Fitting an antibody to an S24/S26 family peptidase

This site poses a problem of mixed chemistry. A binder must cover methionine and aromatic side chains while accommodating the acidic and basic groups around them. The target is an S24/S26 family peptidase from Bacillota, possibly one domain of it, and the binder is an antibody Fv. None of these designs has been made or assayed; structures and outcomes alike are computed.

Target: MKQTGNIEQCLKDMGFAVVPISGTSMWPLLKEGKSQVQLVSGRTKQLKKGDIVLYRRKDGTLVLHRIIKIVKNNTYLVCGDHQWKSEEQIREDQILAAAQGFFINGRYIDEKIWWYRLYQKIWNGNLTIRRCCLAFLRLTGLEKKSLK

Starting design: VH: EVQLQESGPSLVKPSQTLSLTCSVTGDSVTRNVWSWIRKFPGNKLEYMGYISYRGSTYYHPSLKSRISITRDTSKNQYYLQLNSVTTEDTATYYCASNTGDVWGAGTTVTVSS VL: DIVLTQSPATLSVTPGDSVSLSCRASQSVELILHWYQQKSHESPRLLIKYANALLSGIPSRFSGSGSGTDFTLSINSVETEDFGMYFCQQIYTRQPTFGGGTKLEIK

This is the structural model for those sequences.
């Protein structure tokens, strides 16, 4: 883990940062307290549908969510993997970095690995289907077991 | 494809200034963090410092009184300047991306009378 | 500064042997440790990033393990092309440092 400090300054100085996952918005891929994400500066990576980005909201909050759609004028719709309502009109200048890899179970997983690419396509193909899957996981108790 | 190439003198006299150039192709010098690393006789590597894509610099504490790293965005190059060299500065000098995935071929600099 | 201590300084082996190279950090660097190979007359080549992730194009006989302060680079069935210097590097802090290196040489 990078030393504590301003993540934005770390990205500017180092070109990358490793950050822990806070909250549950990127579940099931990334779990609070167990997963980390390796971020690279947004200027060094061309953004695509399915990329995970770190962006700053108007209130200054830093958020890590997935690009669901690229819209005209370089704006993006983003959504956390654990959510089904998208956040609209995220501009490119709000995006500080994109994920290049993940630390899951003590191992670094590159974004190019085949099972991640499959997950990326299936989970993020249709938010209505995702909503149904999440409802099912809640009803069966599997979500609660995994989050705890 | 990103490529890095060092250039500069192979022999420098003690007390003079060592000046090296790294030419960057396949990427912009302003779109990455670029470093200078040297390898001494005896195979020890020393991280000398870097220049960030916003132009801020970091220097190894043992060198900070005599090192300068700069860049020229119009030529897509960045530079190492090491003042007041001694024979202990004899090494092979490399430019590299700060993440270590791209390195130049290296240039050997001897500091001798 | 975080000091990285590599051992042994020299390791003499016969092709086909399996070997382990050690890197110990003076304080925790978590998983943010890289391994490089440098053959004679070449620049360093990144083999493993983040302690255990093999870069594309690197033979699978190379592997990395460890976290915190103790790290190991393993080579299963050393080949003649593997002889050379091996370095660990931490970039956990804003002051990156290298280990002193291990020379892998033919017995």
């Amino acid at each position: 883990m990078k030393q504590t400090g301003n993540i934005e300054q770390c990205l500017k100085d180092m070109g990358f940062a490793v950050v822990p996952i806070s909250g549950t918005s990127m579940w099931p891929l990334l779990k609070e307290g167990k997963s980390q994400v390796q971020l690279v500066s947004g200027r060094t990576k061309q953004l695509k549908k399915g990329d995970i980005v770190l962006y700053r909201r108007k209130d200054g909050t830093l958020v890590l969510h997935r690009i669901i759609k690229i819209v005209k004028n370089n704006t993006y719709l983003v959504c956390g993997d654990h959510q089904w309502k998208s956040e609209e009109q995220i501009r490119e200048d709000q995006i500080l970095a994109a994920a290049q890899g993940f630390f899951i179970n003590g191992r670094y997983i590159d974004e190019k690995i085949w099972w991640y690419r499959l997950y990326q396509k299936i989970w993020n193909g249709n938010l209505t289907i995702r909503r149904c899957c999440l409802a099912f996981l809640r009803l069966t108790g599997l979500e609660k077991k995994s989050l705890k | 494809e990103v490529q890095l190439q060092e250039s500069g003198p192979s022999l420098v006299k003690p007390s003079q200034t060592l000046s090296l150039t790294c030419s960057v192709t396949g990427d912009s010098v302003t779109r990455n963090v670029w470093s200078w690393i040297r390898k001494f006789p005896g195979n020890k590597l020393e991280y000398m410092g870097y220049i960030s894509y916003r132009g801020s610099t970091y220097y190894h504490p043992s060198l900070k009184s005599r090192i300068s790293i700069t860049r020229d965005t119009s030529k897509n190059q960045y530079y190492l300047q090491l003042n007041s060299v001694t024979t202990e500065d004899t090494a092979t000098y490399y430019c590299a991306s700060n993440t270590g995935d791209v390195w130049g071929a290296g240039t050997t600099v001897t500091v001798s009378s | 500064d975080i000091v990285l201590t590599q051992s042994p300084a020299t390791l003499s082996v016969t092709p086909g042997d399996s070997v382990s190279l050690s890197c110990r950090a003076s304080q925790s660097v978590e998983l943010i440790l890289h391994w490089y190979q440098q053959k004679s007359h070449e620049s360093p080549r990144l083999l493993i990033k983040y302690a255990n992730a093999l870069l594309s194009g690197i033979p699978s006989r190379f592997s990395g393990s460890g976290s915190g302060t103790d790290f190991t680079l393993s080579i299963n069935s050393v080949e003649t092309e593997d002889f050379g210097m091996y370095f660990c590097q931490q970039i956990y802090t804003r002051q990156p440092t290298f280990g002193g290196g291990t020379k892998l040489e033919i017995k």

H: and L: mark heavy- and light-chain residues, and unprefixed residue numbers belong to the target. Numbering runs sequentially along each chain, without an antibody scheme. Each design is compared with the best so far, the incumbent.

1. In CDR-H2, H:Tyr53 rests against Lys12 and Ser41. True or false: changing H:tyrosine 53 to leucine is predicted to outperform the starting design? True, and this becomes the incumbent. Leucine only brushes Leu11, Lys12, Gly15, Ser41 and Gly42. Such light contact does not explain the gain, though a smaller nonpolar side chain may fit more easily.

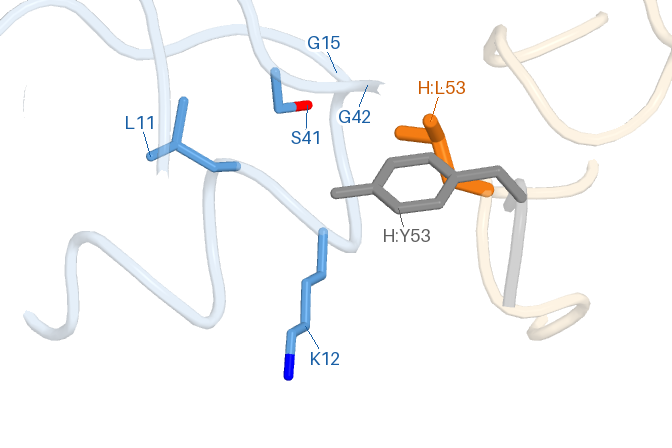
H:tyrosine 53 to leucine near Lys12 and Ser41, with the old side chain gray, the new one orange and target residues blue. Here and below, any dashes link polar atoms that lie close in one sampled model; the text goes by what most predictions agree on, which may be fewer bonds.

2. Next door, H:Arg54 hydrogen-bonds to Gln9 and forms a salt bridge with Asp13. Is predicted binding preserved, improved or reduced on changing H:arginine 54 to glutamate? Improved, and the edit is kept. Glutamate lies against Lys12 and pairs with Arg43. With two basic target residues nearby, a negative charge probably suits this spot better, even at the cost of the original salt bridge.

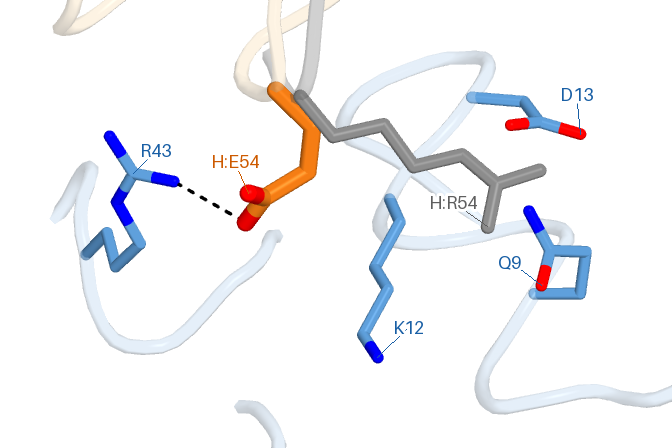
H:arginine 54 to glutamate, with Gln9, Lys12, Asp13 and Arg43.

3. In the incumbent, H:Leu53 now leans on Thr44. Is H:leucine 53 to glutamate a gain-of-affinity edit in the model? No, it reduces predicted affinity and is dropped. Glutamate hydrogen-bonds to Ser41, and elsewhere H:Arg31 meets Lys45 and L:Tyr50 bonds to Gln38. These additions may not repay the cost of stripping water from a second carboxylate beside H:Glu54.

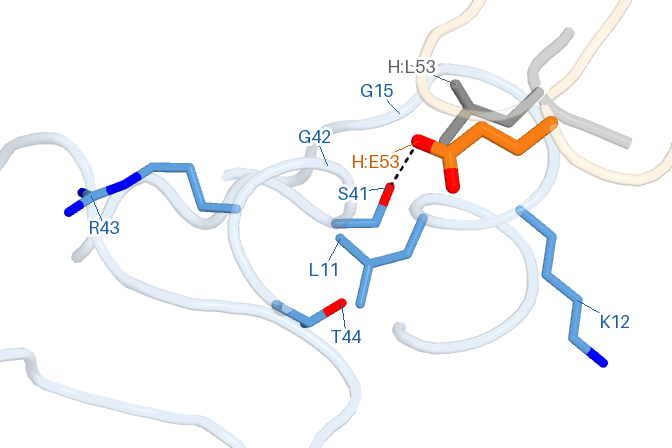
H:leucine 53 to glutamate, with Ser41, Arg43 and Thr44.

4. H:Tyr58 touches and hydrogen-bonds to Asp13, while L:Tyr50 in CDR-L2 lies against Gln38, Phe103 and Tyr108. Is H:tyrosine 58 to histidine, together with L:tyrosine 50 to isoleucine, a predicted gain, a loss or neutral? A large loss, so the incumbent stays. Histidine makes no steady contact, and isoleucine reaches Val18, Gln38 and Phe103 but misses Tyr108. L:Lys49 trades its Asp110 salt bridge for a hydrogen bond to Gln100, H:Glu54 nears the like-charged Asp13, and contacts with Thr44 and Gly106 disappear. Either edit, or both, could be responsible.

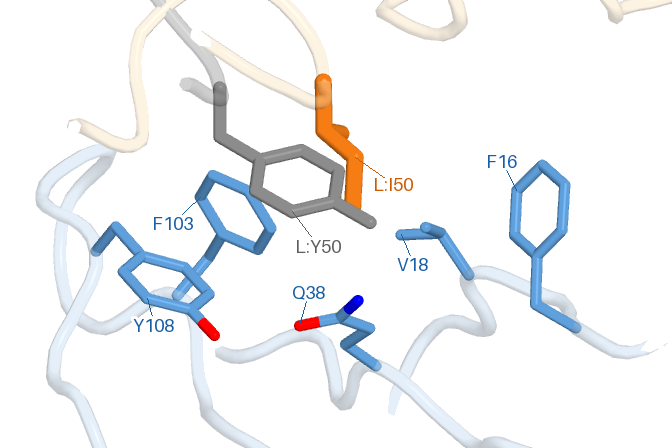
L:tyrosine 50 to isoleucine, with Val18, Gln38, Phe103 and Tyr108.

5. L:Thr93 in CDR-L3 just grazes Met1 and Met14. Does L:threonine 93 to valine improve predicted affinity? No, it holds steady, and the edit is not kept. Valine grazes the same methionines, though L:Arg94 loses touch with Met14. The two side chains have similar shapes, and the hydroxyl seems to matter little.

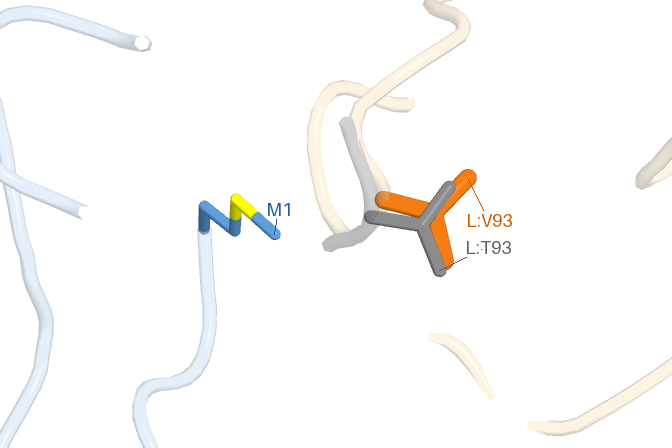
L:threonine 93 to valine, with Met1.

6. H:Leu53 contacts Thr44, and L:Thr93 skims the two methionines. True or false: combining H:leucine 53 to tyrosine with L:threonine 93 to valine is predicted to beat the incumbent? False, it underperforms and is set aside. Tyrosine meets Ser41 and Arg43, hydrogen-bonding to the former, while valine remains peripheral. Since valine alone is neutral, tyrosine is the likelier cause.

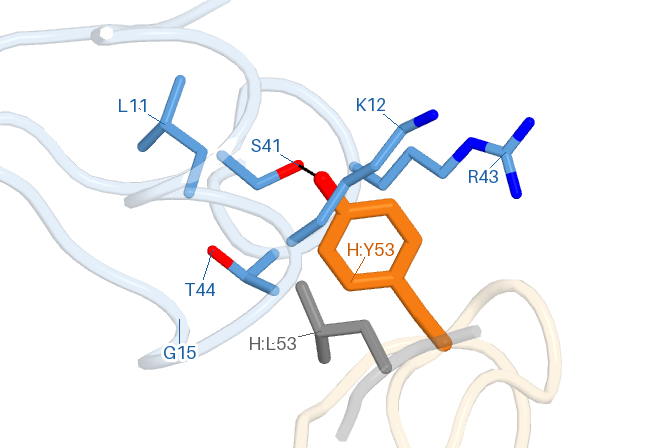
H:leucine 53 to tyrosine, with Ser41, Arg43 and Thr44.

7. L:Asn52 in CDR-L2 hydrogen-bonds to the backbone of Gly106 and Tyr108 and rests against Arg107. Is computed binding preserved, improved or reduced after changing L:asparagine 52 to aspartate? Preserved, so the incumbent stands. Aspartate only skims Arg107 and Tyr108, while L:Ile91 gains a backbone hydrogen bond with Met1. The lost bonds may be worth little, perhaps because water can replace them.

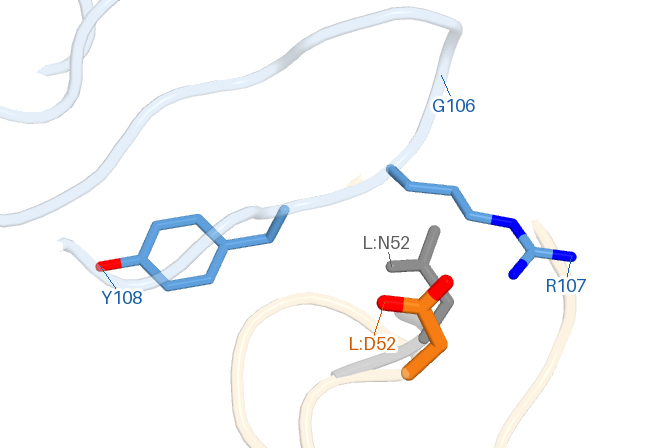
L:asparagine 52 to aspartate, with Gly106, Arg107 and Tyr108.

8. H:Arg31 in CDR-H1 makes glancing contact with Arg43 and Thr44. Does H:arginine 31 to lysine bring a predicted gain in affinity? No, it is essentially unchanged, and arginine stays. Lysine keeps the charge and the same faint contacts, so the target probably sees little difference.

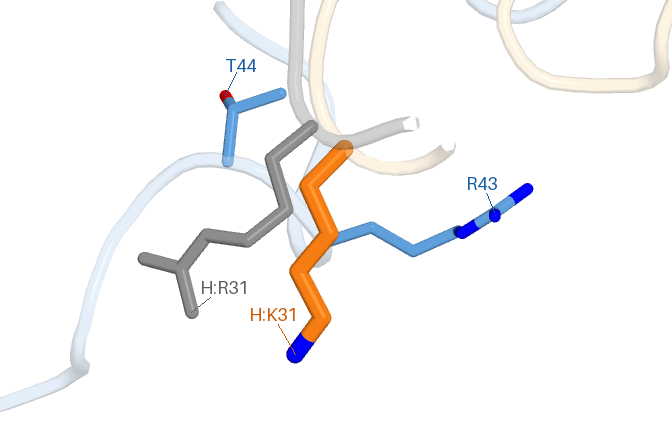
H:arginine 31 to lysine, with Arg43 and Thr44.

9. H:Leu53 still sits against Thr44. Should H:leucine 53 to tyrosine, on its own, be labelled a predicted gain, a loss or neutral? A loss, and leucine stays. The ring presses against Gly15, Ser41 and Arg43 instead of Thr44. This agrees with designs 1 and 6 and suggests that a bulky ring fits less comfortably here, despite touching more of the target.

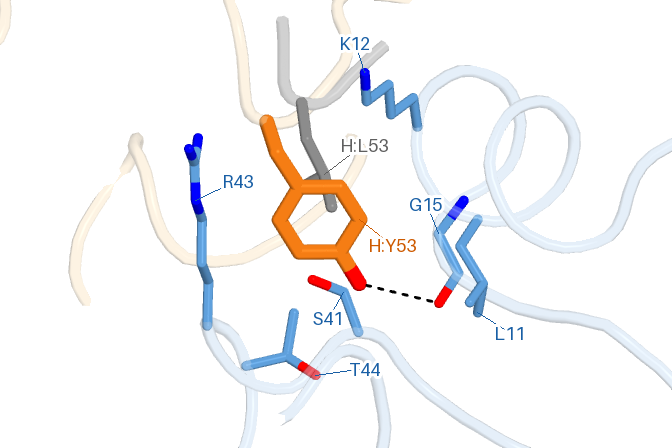
H:leucine 53 to tyrosine, with Gly15, Ser41, Arg43 and Thr44.

10. L:Glu30 in CDR-L1 lightly touches Lys2 and Gln36. Can you tell whether L:glutamate 30 to arginine improves modelled affinity? It stays about level, and the edit is not adopted. Arginine lies against Thr4 and hydrogen-bonds to Gln36. Tolerance of a charge reversal suggests an exposed position where new contacts earn little.

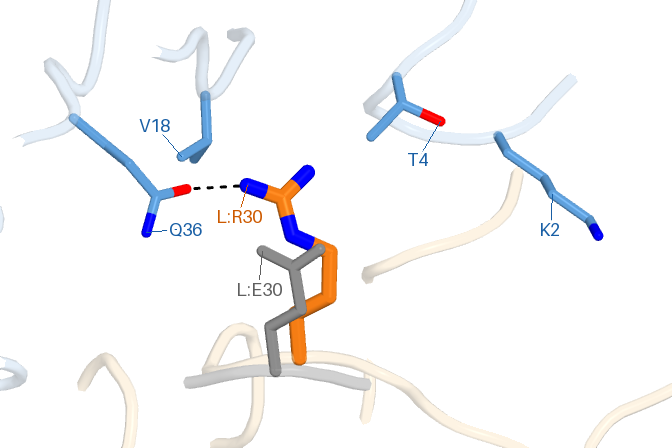
L:glutamate 30 to arginine, with Lys2, Thr4 and Gln36.

11. L:Asn52 retains its Arg107 contact and its bonds to the Gly106 and Tyr108 backbone. True or false: L:asparagine 52 to serine is expected to bind better than the incumbent? False, the two roughly tie, and asparagine remains. Serine, like aspartate, merely brushes Arg107 and Tyr108, further evidence that those bonds are dispensable.

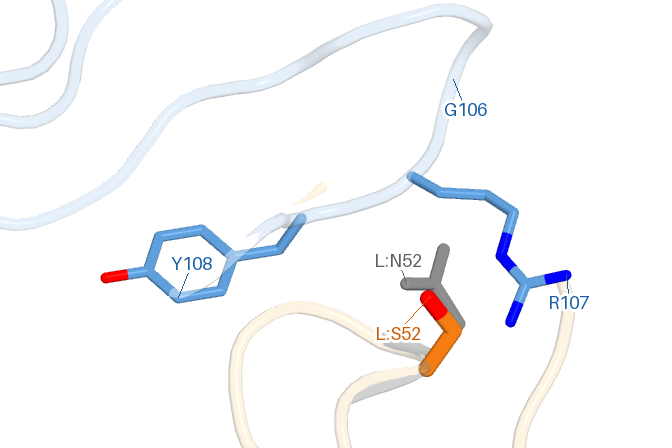
L:asparagine 52 to serine, with Gly106, Arg107 and Tyr108.

12. The framework residue L:Lys49 lies against Tyr108 and pairs with Asp110, while L:Tyr50 covers Gln38, Phe103 and Tyr108. Is predicted binding preserved, improved or reduced by L:lysine 49 to isoleucine plus L:tyrosine 50 to arginine? Sharply reduced, and both edits are discarded. The binder finds no reliable placement, so its new contacts are unknown. Removing a salt bridge while putting a charge against an aromatic patch is a plausible cause, but the two edits cannot be separated.

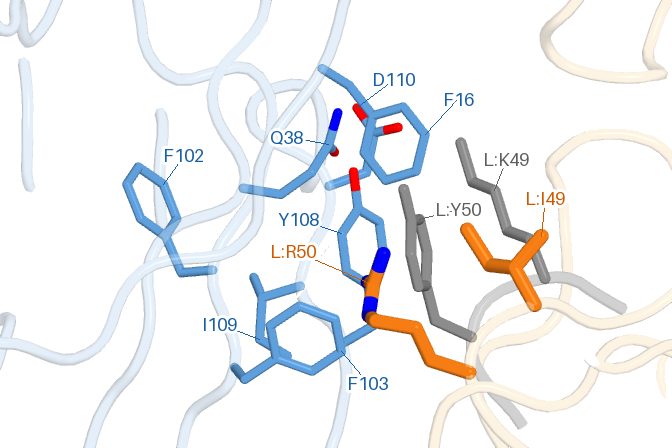
L:lysine 49 to isoleucine and L:tyrosine 50 to arginine, laid onto the incumbent's pose, with Gln38, Phe103, Tyr108 and Asp110.

13. H:Asn32 in CDR-H1 has no steady target contact, and L:Pro96 in CDR-L3 scarcely reaches Met14. Do H:asparagine 32 to histidine and L:proline 96 to phenylalanine together raise predicted affinity? Yes, and this becomes the incumbent. Phenylalanine settles against Met14, and histidine grazes Thr44. The backbones of H:Arg31 and L:Tyr92 gain hydrogen bonds to Thr44 and Gln3, respectively, while H:Leu53 leaves Thr44. Aromatic rings pair well with methionine, which could explain the gain, but neither edit is tested alone.

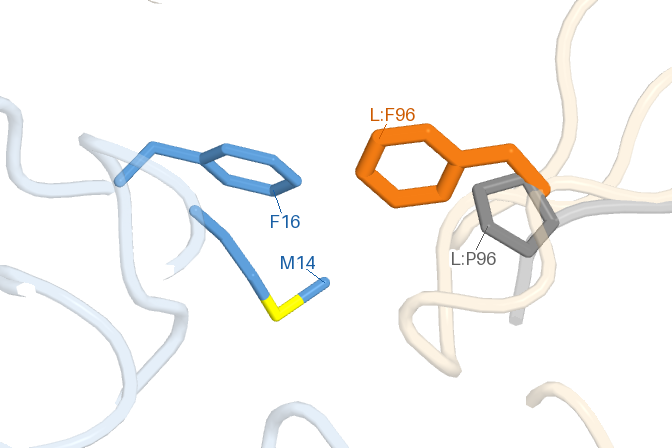
L:proline 96 to phenylalanine, with Met14 and Phe16.

14. H:Thr30 in CDR-H1 hydrogen-bonds to Arg43 through its backbone. Is H:threonine 30 to aspartate a computed gain, a loss or neutral? Neutral, so threonine stays. Aspartate keeps that bond and adds no salt bridge, probably leaving the side chain with little to contribute.

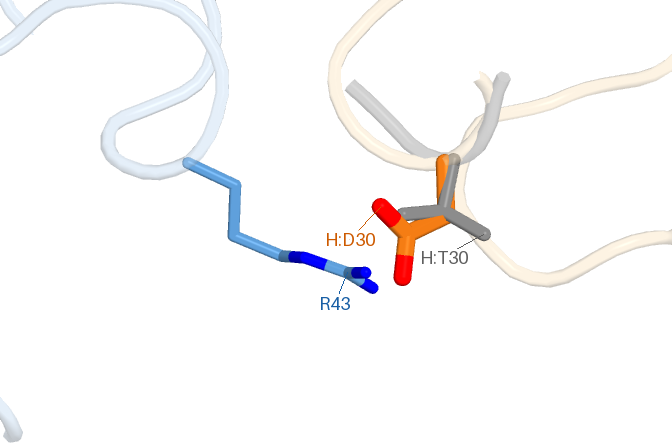
H:threonine 30 to aspartate, with Arg43.

Design 13 is the overall best, carrying H:His32, H:Leu53, H:Glu54 and L:Phe96. It is predicted to bind far better than the starting design, with a confidently modelled interface.

Final design: VH: EVQLQESGPSLVKPSQTLSLTCSVTGDSVTRHVWSWIRKFPGNKLEYMGYISLEGSTYYHPSLKSRISITRDTSKNQYYLQLNSVTTEDTATYYCASNTGDVWGAGTTVTVSS VL: DIVLTQSPATLSVTPGDSVSLSCRASQSVELILHWYQQKSHESPRLLIKYANALLSGIPSRFSGSGSGTDFTLSINSVETEDFGMYFCQQIYTRQFTFGGGTKLEIK

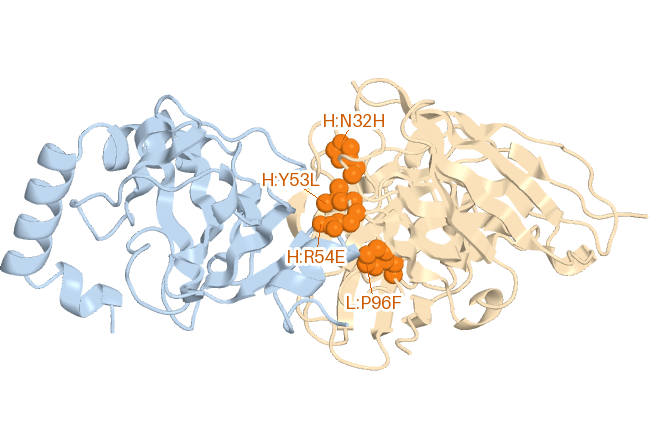
The final complex, with the target pale blue, the binder pale orange and side chains that differ from the start as orange spheres.

The predictions favor a binder that covers the target's nonpolar patches and matches the charges at their edges. H:Val33, L:Arg94 and L:Phe96 surround Met14, although the phenylalanine's benefit is seen only alongside H:His32. L:Ile91 and L:Ile32 supply nonpolar contact with Phe16 and Val18, and L:Tyr92 holds the target's N-terminus. L:Leu31 and the ring of L:Tyr50 cover Phe103, with the ring also reaching Tyr108. Basic side chains at L:49 and L:94 meet Asp110 and Asp13. Near Arg43, the favored arrangement is an acid at H:54 beside a medium-sized nonpolar residue at H:53.

The predictions disfavor tyrosine or glutamate at H:53 and arginine at H:54. They also counsel caution with L:Tyr50, since both designs that replace it fare far worse, though each carries a second edit. H:30, H:31, L:30, L:52 and L:93 tolerate the edits tried without benefiting, and an added hydrogen bond is no guarantee of better predicted binding.